Target, a bacterial PqqD family protein: MASGRSSTVPEHYVARNPQAAWRVYDGEAVILLAQDSTLNTLNSVGTLIWEVADGVTPVSGIVSRICEEFDVEPIDARRDAAAFIEKLCRRGLLTVSETPENGA

Starting antibody Fv, with VH and VL each numbered sequentially: VH: QVQLVQSGAEVKKPGASVKVSCKASGYTFTDYTINWVRQATGQGLEWMGWMDPEDGETGYAQKFQGRVTMTRNTSISTAYMELSSLRSEDTAVYYCARFIFFLRPDDDAAFEVWGQGTTVTVSS VL: QSVLTQPPSVSAAPGQKVTISCSGSSSIMGGNYVYWYQQLPGTAPKLLIYSNSNRPSGIPDRFSGSKSGTSATLGITGLQTGDEADYYCGTYLYNRGFYFVFGGGTKLTVL

Here is the predicted structure of the unmutated complex.
Amino acid sequence: MASGRSSTVPEHYVARNPQAAWRVYDGEAVILLAQDSTLNTLNSVGTLIWEVADGVTPVSGIVSRICEEFDVEPIDARRDAAAFIEKLCRRGLLTVSETPENGA
Amino acid sequence: QVQLVQSGAEVKKPGASVKVSCKASGYTFTDYTINWVRQATGQGLEWMGWMDPEDGETGYAQKFQGRVTMTRNTSISTAYMELSSLRSEDTAVYYCARFIFFLRPDDDAAFEVWGQGTTVTVSS
Amino acid sequence: QSVLTQPPSVSAAPGQKVTISCSGSSSIMGGNYVYWYQQLPGTAPKLLIYSNSNRPSGIPDRFSGSKSGTSATLGITGLQTGDEADYYCGTYLYNRGFYFVFGGGTKLTVL
Repeated sequence: MASGRSSTVPEHYVARNPQAAWRVYDGEAVILLAQDSTLNTLNSVGTLIWEVADGVTPVSGIVSRICEEFDVEPIDARRDAAAFIEKLCRRGLLTVSETPENGA
Repeated sequence: QVQLVQSGAEVKKPGASVKVSCKASGYTFTDYTINWVRQATGQGLEWMGWMDPEDGETGYAQKFQGRVTMTRNTSISTAYMELSSLRSEDTAVYYCARFIFFLRPDDDAAFEVWGQGTTVTVSS
Repeated sequence: QSVLTQPPSVSAAPGQKVTISCSGSSSIMGGNYVYWYQQLPGTAPKLLIYSNSNRPSGIPDRFSGSKSGTSATLGITGLQTGDEADYYCGTYLYNRGFYFVFGGGTKLTVL
């Protein structure tokens, strides 16, 4: 049986900062945090990550969505998504948790 | 081999500044954040801040805000930490480190790498 | 005082087991992964455990980590004299710009 081969890698759940105001124009997000007035614009891949960052989608799920939409290799998608999520966390736009937010 | 090699020991007087360098090799310097950590003799580890070599962004621990500046020169893969208005309490070993980012678990065994440390002594 | 609390020291004989605790408030420990570091005398710290329970390549399986609620534990079995070191827990505070914090450290004596 191959069940022991499935990853038990700890998951991280990614959520948008609820204080961010944002809108998507032509597939690209524009994001503003009122407290620092910094304008952030995202390309199409970054916009996908932003839109699915609902606090209950794990990073592995975000990577799967990127691979479906952009026809990229999973290892490249994970590396790039991880770097992107880290950068937005450092800017206070995303948060990460080891547990999902309230589910229904 | 992934390495972080720091500049040598410094002796400073109170009120001066010190700038410690940290040269990276064996990996793509701009792909990973550099953290700075200090440790006074017989004391615990104290996180000072992070610097992202890609764009030069930083985040400083509140205690050091206003006194610390973290920079880099990407052409020579080198990070710097400068601490100003030195006091005797700043006497410590200063480390640079490439911390593991929790979302990149597929890197090799050298996920997290620390420099050898730089002793800074502040005395009158 | 660190926001992560560790006992200042622990001791045990060679071959025995020891545990080192790390605790903090729910706002620090409740959603954040815990990391453990070993610092041998005169050396830089070394990552021992990441993401609560994972070992980097090269770390023997007699080192283990776990987390429950607001407490994390480093376990060391089959103690060797070479395990005598300072041990630190640490965590990221994701909600404020990826701030990192270390525990106060625990000195392990092997006697």

All structures and binding effects described here are computed predictions, not experimental measurements.

## Round 1: VH 33 and 105

With VH Thr33Val/Pro105Glu, predicted affinity increases, and the pair becomes part of the current lead. In CDR-H1, valine packs against target Arg90, which threonine only grazes. In CDR-H3, glutamate turns proline's faint contact with target Arg78 into a salt bridge and also rests on target Val9. Either mutation could account for the gain.

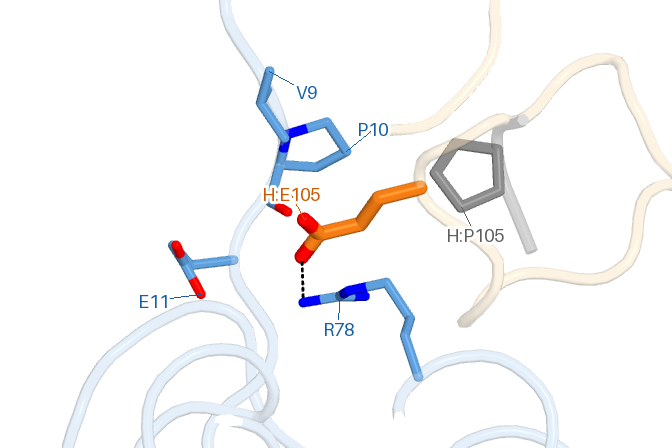
VH Pro105Glu, with the old side chain in gray, the new one in orange, and target Val9, Pro10, Glu11 and Arg78 in blue. The close-ups each come from a single predicted structure, whose polar contacts are dashed; only those that persist from model to model count as bonds in the text.

## Round 2: VH 105

VH Glu105Arg weakens the modelled interaction, so glutamate stays. Arginine still touches target Val9 but loses both the packing and the salt bridge with target Arg78. Placing a positive charge near another is a likely cause.

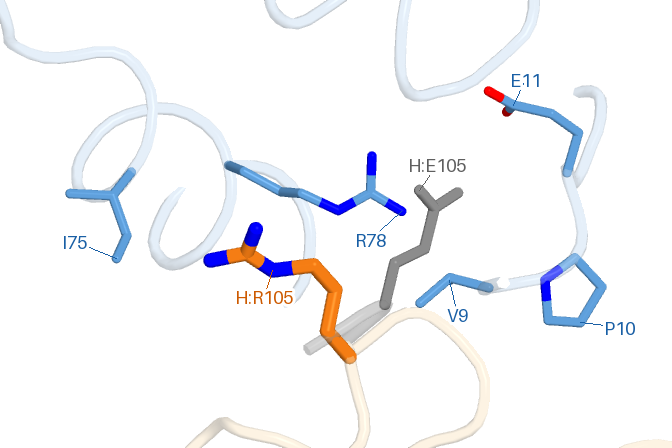
VH Glu105Arg with target Val9, Ile75 and Arg78.

## Round 3: VH 108

VH Asp108Tyr leaves predicted affinity about the same and is not kept. This CDR-H3 aspartate has no stable target partner, and even the larger tyrosine only brushes target Pro10, suggesting a peripheral position.

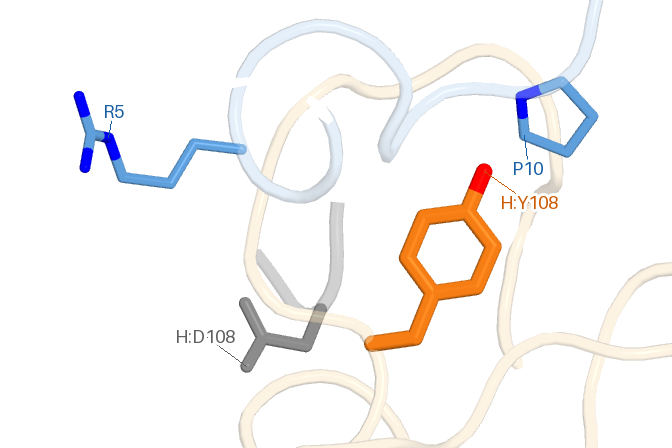
VH Asp108Tyr with target Arg5 and Pro10.

## Round 4: VL 54

By the score, VL Asn54Ile is about level with the current lead, which stands. The CDR-L2 asparagine skims target Thr8 and Pro10. Isoleucine settles against that proline, a reasonable nonpolar pairing that brings no evident benefit.

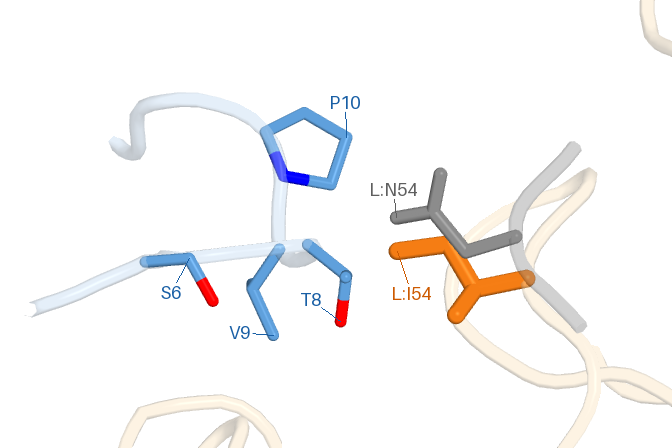
VL Asn54Ile with target Thr8, Val9 and Pro10.

## Round 5: VH 50 and 55

Predicted affinity decreases with VH Trp50Glu/Asp55Tyr, and both CDR-H2 mutations are dropped. Glutamate forms a salt bridge to target Arg90 in place of tryptophan's packing, while tyrosine gives up aspartate's bridges to target Lys87 and Arg91 and finds no partner. Smaller shifts occur in other loops. Lost aromatic packing, lost charge pairing or both could be responsible.

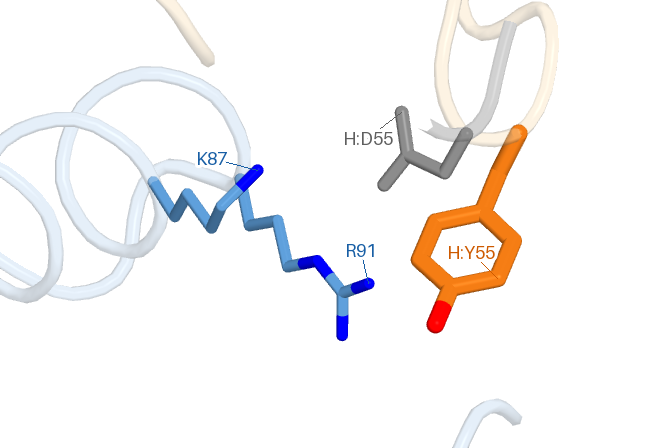
VH Asp55Tyr with target Lys87 and Arg91.

## Round 6: VL 98

VL Phe98Ile is superior by the score and joins the current lead. Isoleucine retains this CDR-L3 position's contacts with target Cys89 and Arg90 but not Glu86, and VL Tyr94 gains packing against target Cys89 and Thr95. The smaller hydrophobic side chain may let the loop fit more closely.

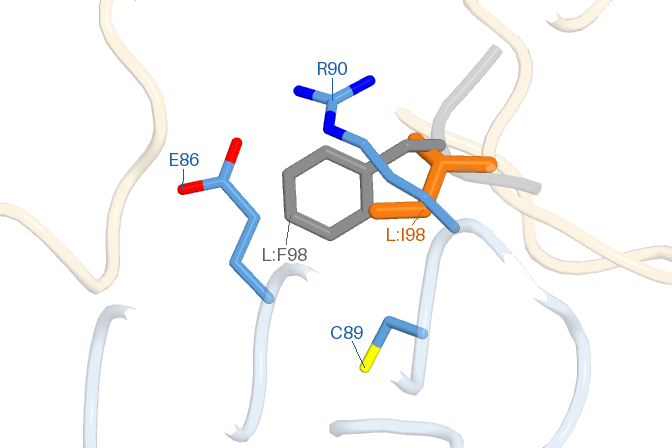
VL Phe98Ile with target Glu86, Cys89 and Arg90.

## Round 7: VH 104 and 105

VH Arg104Gln/Glu105Leu makes little difference to the modelled interaction and is not adopted. Glutamine loses arginine's salt bridge to target Glu86 and merely grazes target Val9. In the current lead's model, VH Glu105 now only brushes target His12, whereas leucine lies against target Arg78. The effects may cancel, or both may be small.

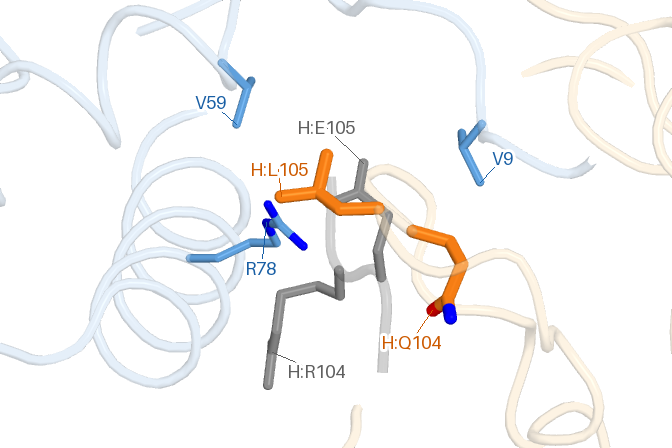
VH Arg104Gln/Glu105Leu, with the old binder overlaid on the new pose, and target Val9, Val59 and Arg78.

## Round 8: VH 33

VH Val33His is inferior by the score, so valine remains. Histidine keeps the packing against target Arg90 and adds a hydrogen bond to it, but VL Tyr94 loses contact with target Cys89. The bulkier ring may disturb the surrounding fit by more than a hydrogen bond repays.

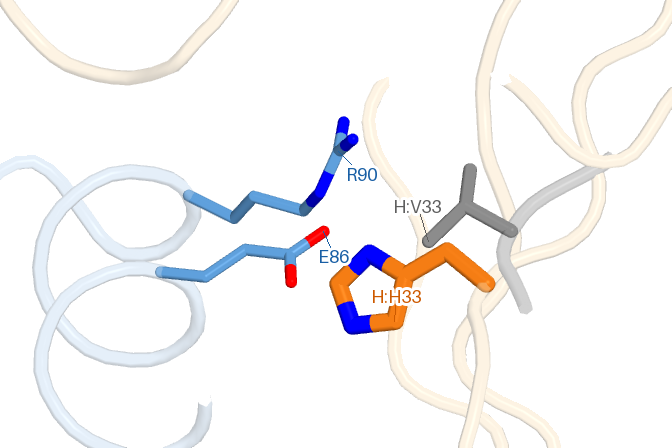
VH Val33His with target Glu86 and Arg90.

## Round 9: VH 105

Predicted affinity holds roughly steady with VH Glu105Val, and glutamate is retained. Valine exchanges a marginal contact with target His12 for packing against target Pro10. An acid thus seems optional here, and round 2 may mainly reflect the cost of a positive charge.

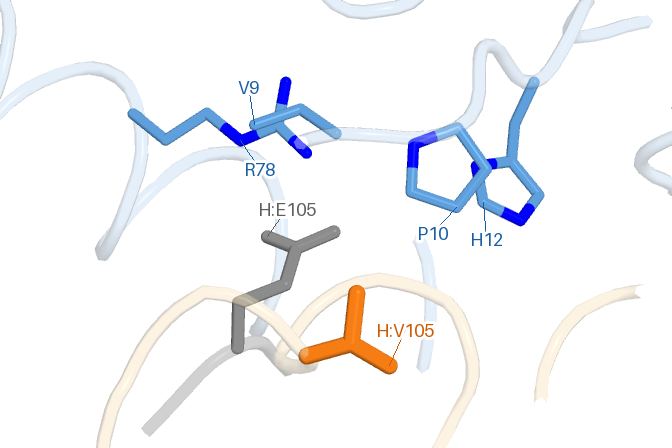
VH Glu105Val with target Pro10, His12 and Arg78.

## Round 10: VH 102

The modelled interaction gets stronger with VH Phe102Pro, which is carried forward. Phenylalanine packs against target His12 and Val96, while proline hardly reaches them. The new contacts lie elsewhere: VH Phe101 meets target Cys89, VH Asp106 forms a salt bridge with target Arg78, and VL Tyr33 rests on target Ser97. Removing the large ring may let CDR-H3 and its neighbours settle better.

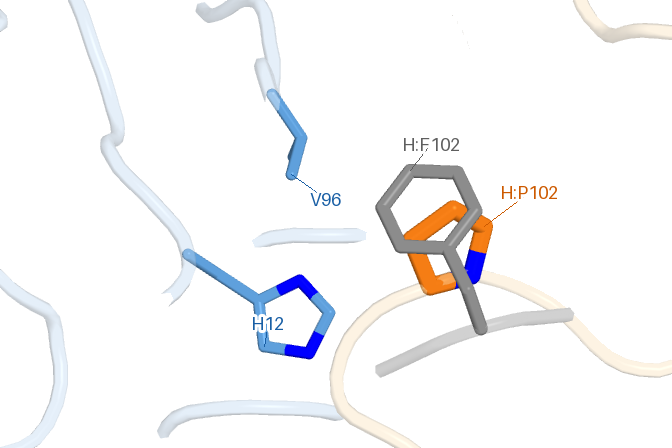
VH Phe102Pro with target His12 and Val96.

## Round 11: VH 101 and 104

VH Phe101His/Arg104Trp decreases predicted affinity and is discarded. Histidine hydrogen-bonds to target Glu86 and touches Ala82 but loses phenylalanine's contact with Cys89. Tryptophan makes no lasting contact, forfeiting arginine's salt bridge to target Glu86 and its packing against Ala82 and Ala83. VH Leu103, Glu105 and Asp106 also lose contacts, suggesting a wider disturbance of CDR-H3 that cannot be assigned to either mutation alone.

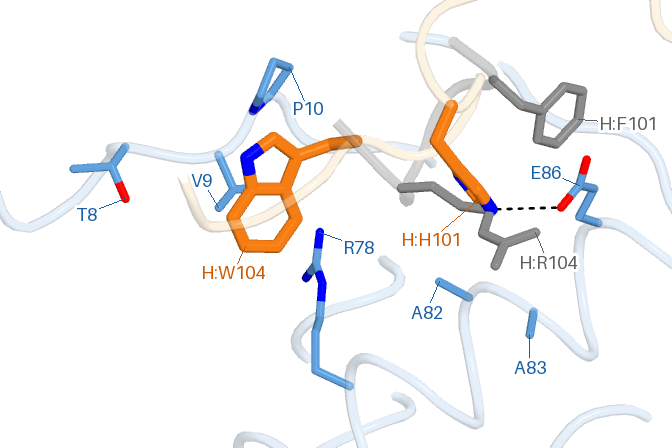
VH Phe101His/Arg104Trp with target Arg78, Ala82, Ala83 and Glu86.

## Round 12: VH 50 and VL 33

With VH Trp50Glu/VL Tyr33Lys, the modelled interaction gets much weaker, and neither is kept. Glutamate still lies against target Arg90, which gains a salt bridge from VH Asp52. In CDR-L1, lysine keeps contact with target His12 and Glu98 but loses tyrosine's hydrogen bonds to target His12 and the backbone of Glu11 and Ser97. Losing that network plausibly contributes, although neither mutation is tested alone.

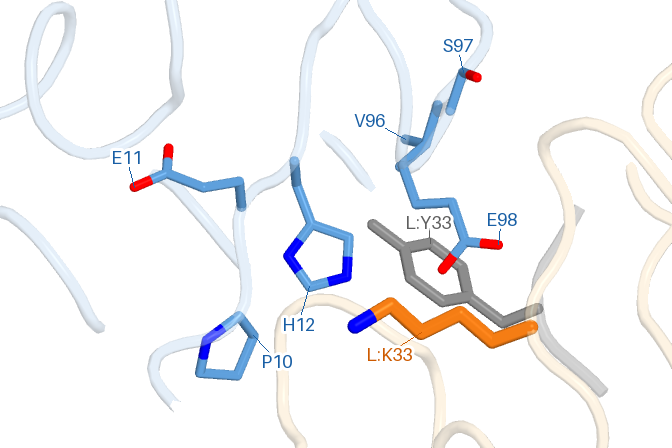
VL Tyr33Lys with target Glu11, His12, Ser97 and Glu98.

## Round 13: VL 31 and 98

VL Gly31Tyr/Ile98Leu roughly ties the current lead by the score and is set aside. Tyrosine preserves the backbone-to-backbone hydrogen bond with target Glu98 and replaces glycine's bond to target Ser97 with packing. Leucine covers target Cys89 and Arg90 as isoleucine does. Additional hydrogen bonds from VL Gly30 and Tyr94 bring no net advantage.

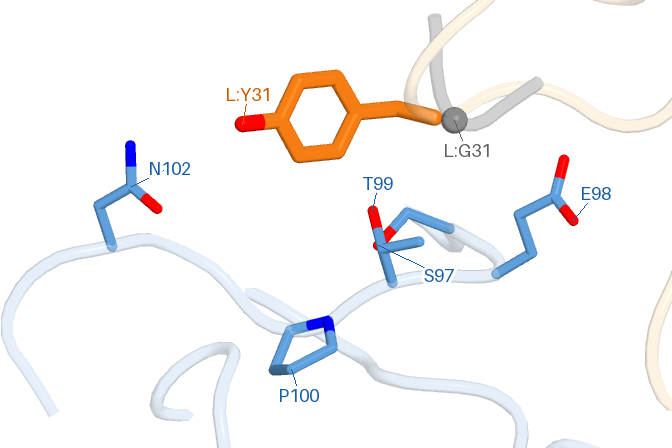
VL Gly31Tyr with target Ser97, Glu98 and Thr99.

## Round 14: VH 102

VH Pro102His has no clear effect on predicted affinity, so proline stays. Histidine packs against target Val96, while VH Leu103 loses that contact and VH Phe101 loses target Cys89. The gain in round 10 may therefore owe more to removing phenylalanine than to proline's rigidity.

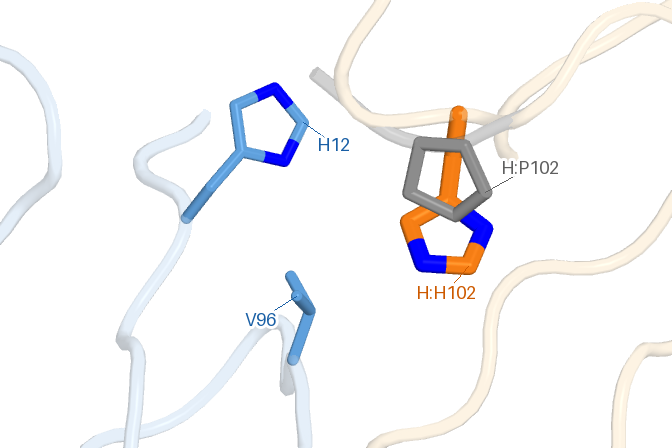
VH Pro102His with target His12 and Val96.

## Round 15: VL 54

The modelled interaction is essentially unchanged by VL Asn54Tyr, and asparagine remains. Tyrosine lies across target Val9 and Pro10, where asparagine only skims the valine. As in round 4, extra packing on this target loop appears to count for little.

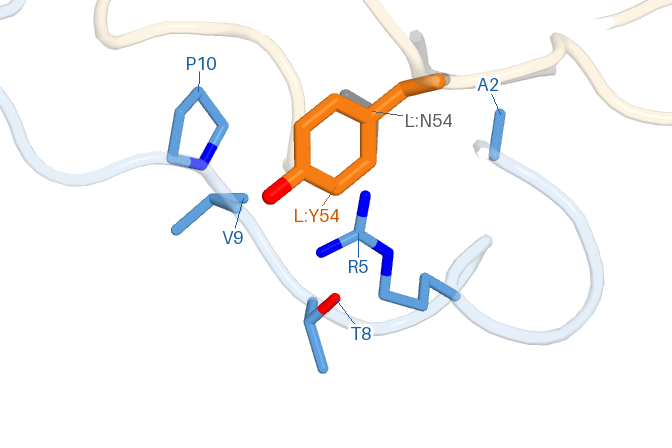
VL Asn54Tyr with target Thr8, Val9 and Pro10.

## Round 16: VH 52

VH Asp52Gly is neither superior nor inferior by the score and is not carried forward. Glycine has no side chain to pair with target Lys87, and VH Asp55 loses its bridge to that lysine too. The remaining CDR-H2 acids, including VH Glu54, may make these bridges dispensable.

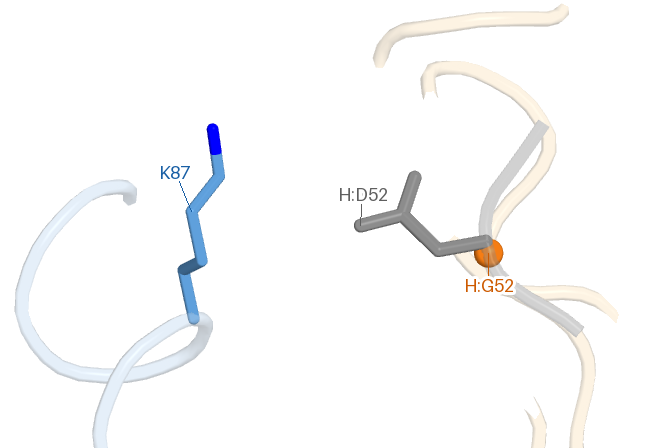
VH Asp52Gly with target Lys87.

## Final design

The best design carries VH Thr33Val/Phe102Pro/Pro105Glu and VL Phe98Ile. It is far superior to the start by the score, and its interface is predicted with confidence.

Final sequence: VH: QVQLVQSGAEVKKPGASVKVSCKASGYTFTDYVINWVRQATGQGLEWMGWMDPEDGETGYAQKFQGRVTMTRNTSISTAYMELSSLRSEDTAVYYCARFIFPLREDDDAAFEVWGQGTTVTVSS VL: QSVLTQPPSVSAAPGQKVTISCSGSSSIMGGNYVYWYQQLPGTAPKLLIYSNSNRPSGIPDRFSGSKSGTSATLGITGLQTGDEADYYCGTYLYNRGIYFVFGGGTKLTVL

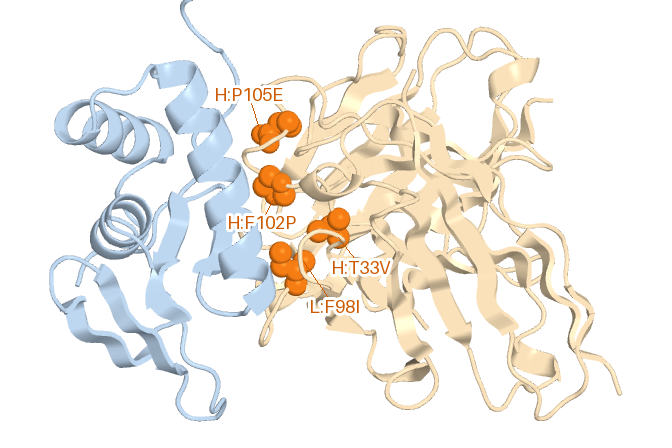
The final complex, with the target in pale blue, the binder in pale orange, and side chains that differ from the start as orange spheres.

## What the target wants

Around target Cys89 and Arg90, the predictions favor well-fitted hydrophobic packing: compact side chains at VH 33 and VL 98, alongside aromatic VH Trp50, VH Phe101 and VL Tyr94. Along the same helix they favor complementary charges, with CDR-H2 acids facing target Lys87 and Arg91, VH Arg104 facing target Glu86, and VH Asp106 facing target Arg78, though not every bridge seems necessary. VH Leu103 supplies nonpolar contact with target Val59, Ala82, Ile85 and Val96.

At target His12, Ser97 and Glu98, the favored designs keep VL Tyr33, which both packs and hydrogen-bonds, supported by VL Gly31, Asn52 and Lys67.

The predictions disfavor arginine at VH 105, histidine at VH 33, and phenylalanine at VH 102 or VL 98. They also disfavor the paired replacements tested at VH 101 and 104, and at VH 50 with VH 55 or VL 33. Added contact with target Val9 and Pro10 offers little predicted benefit by itself.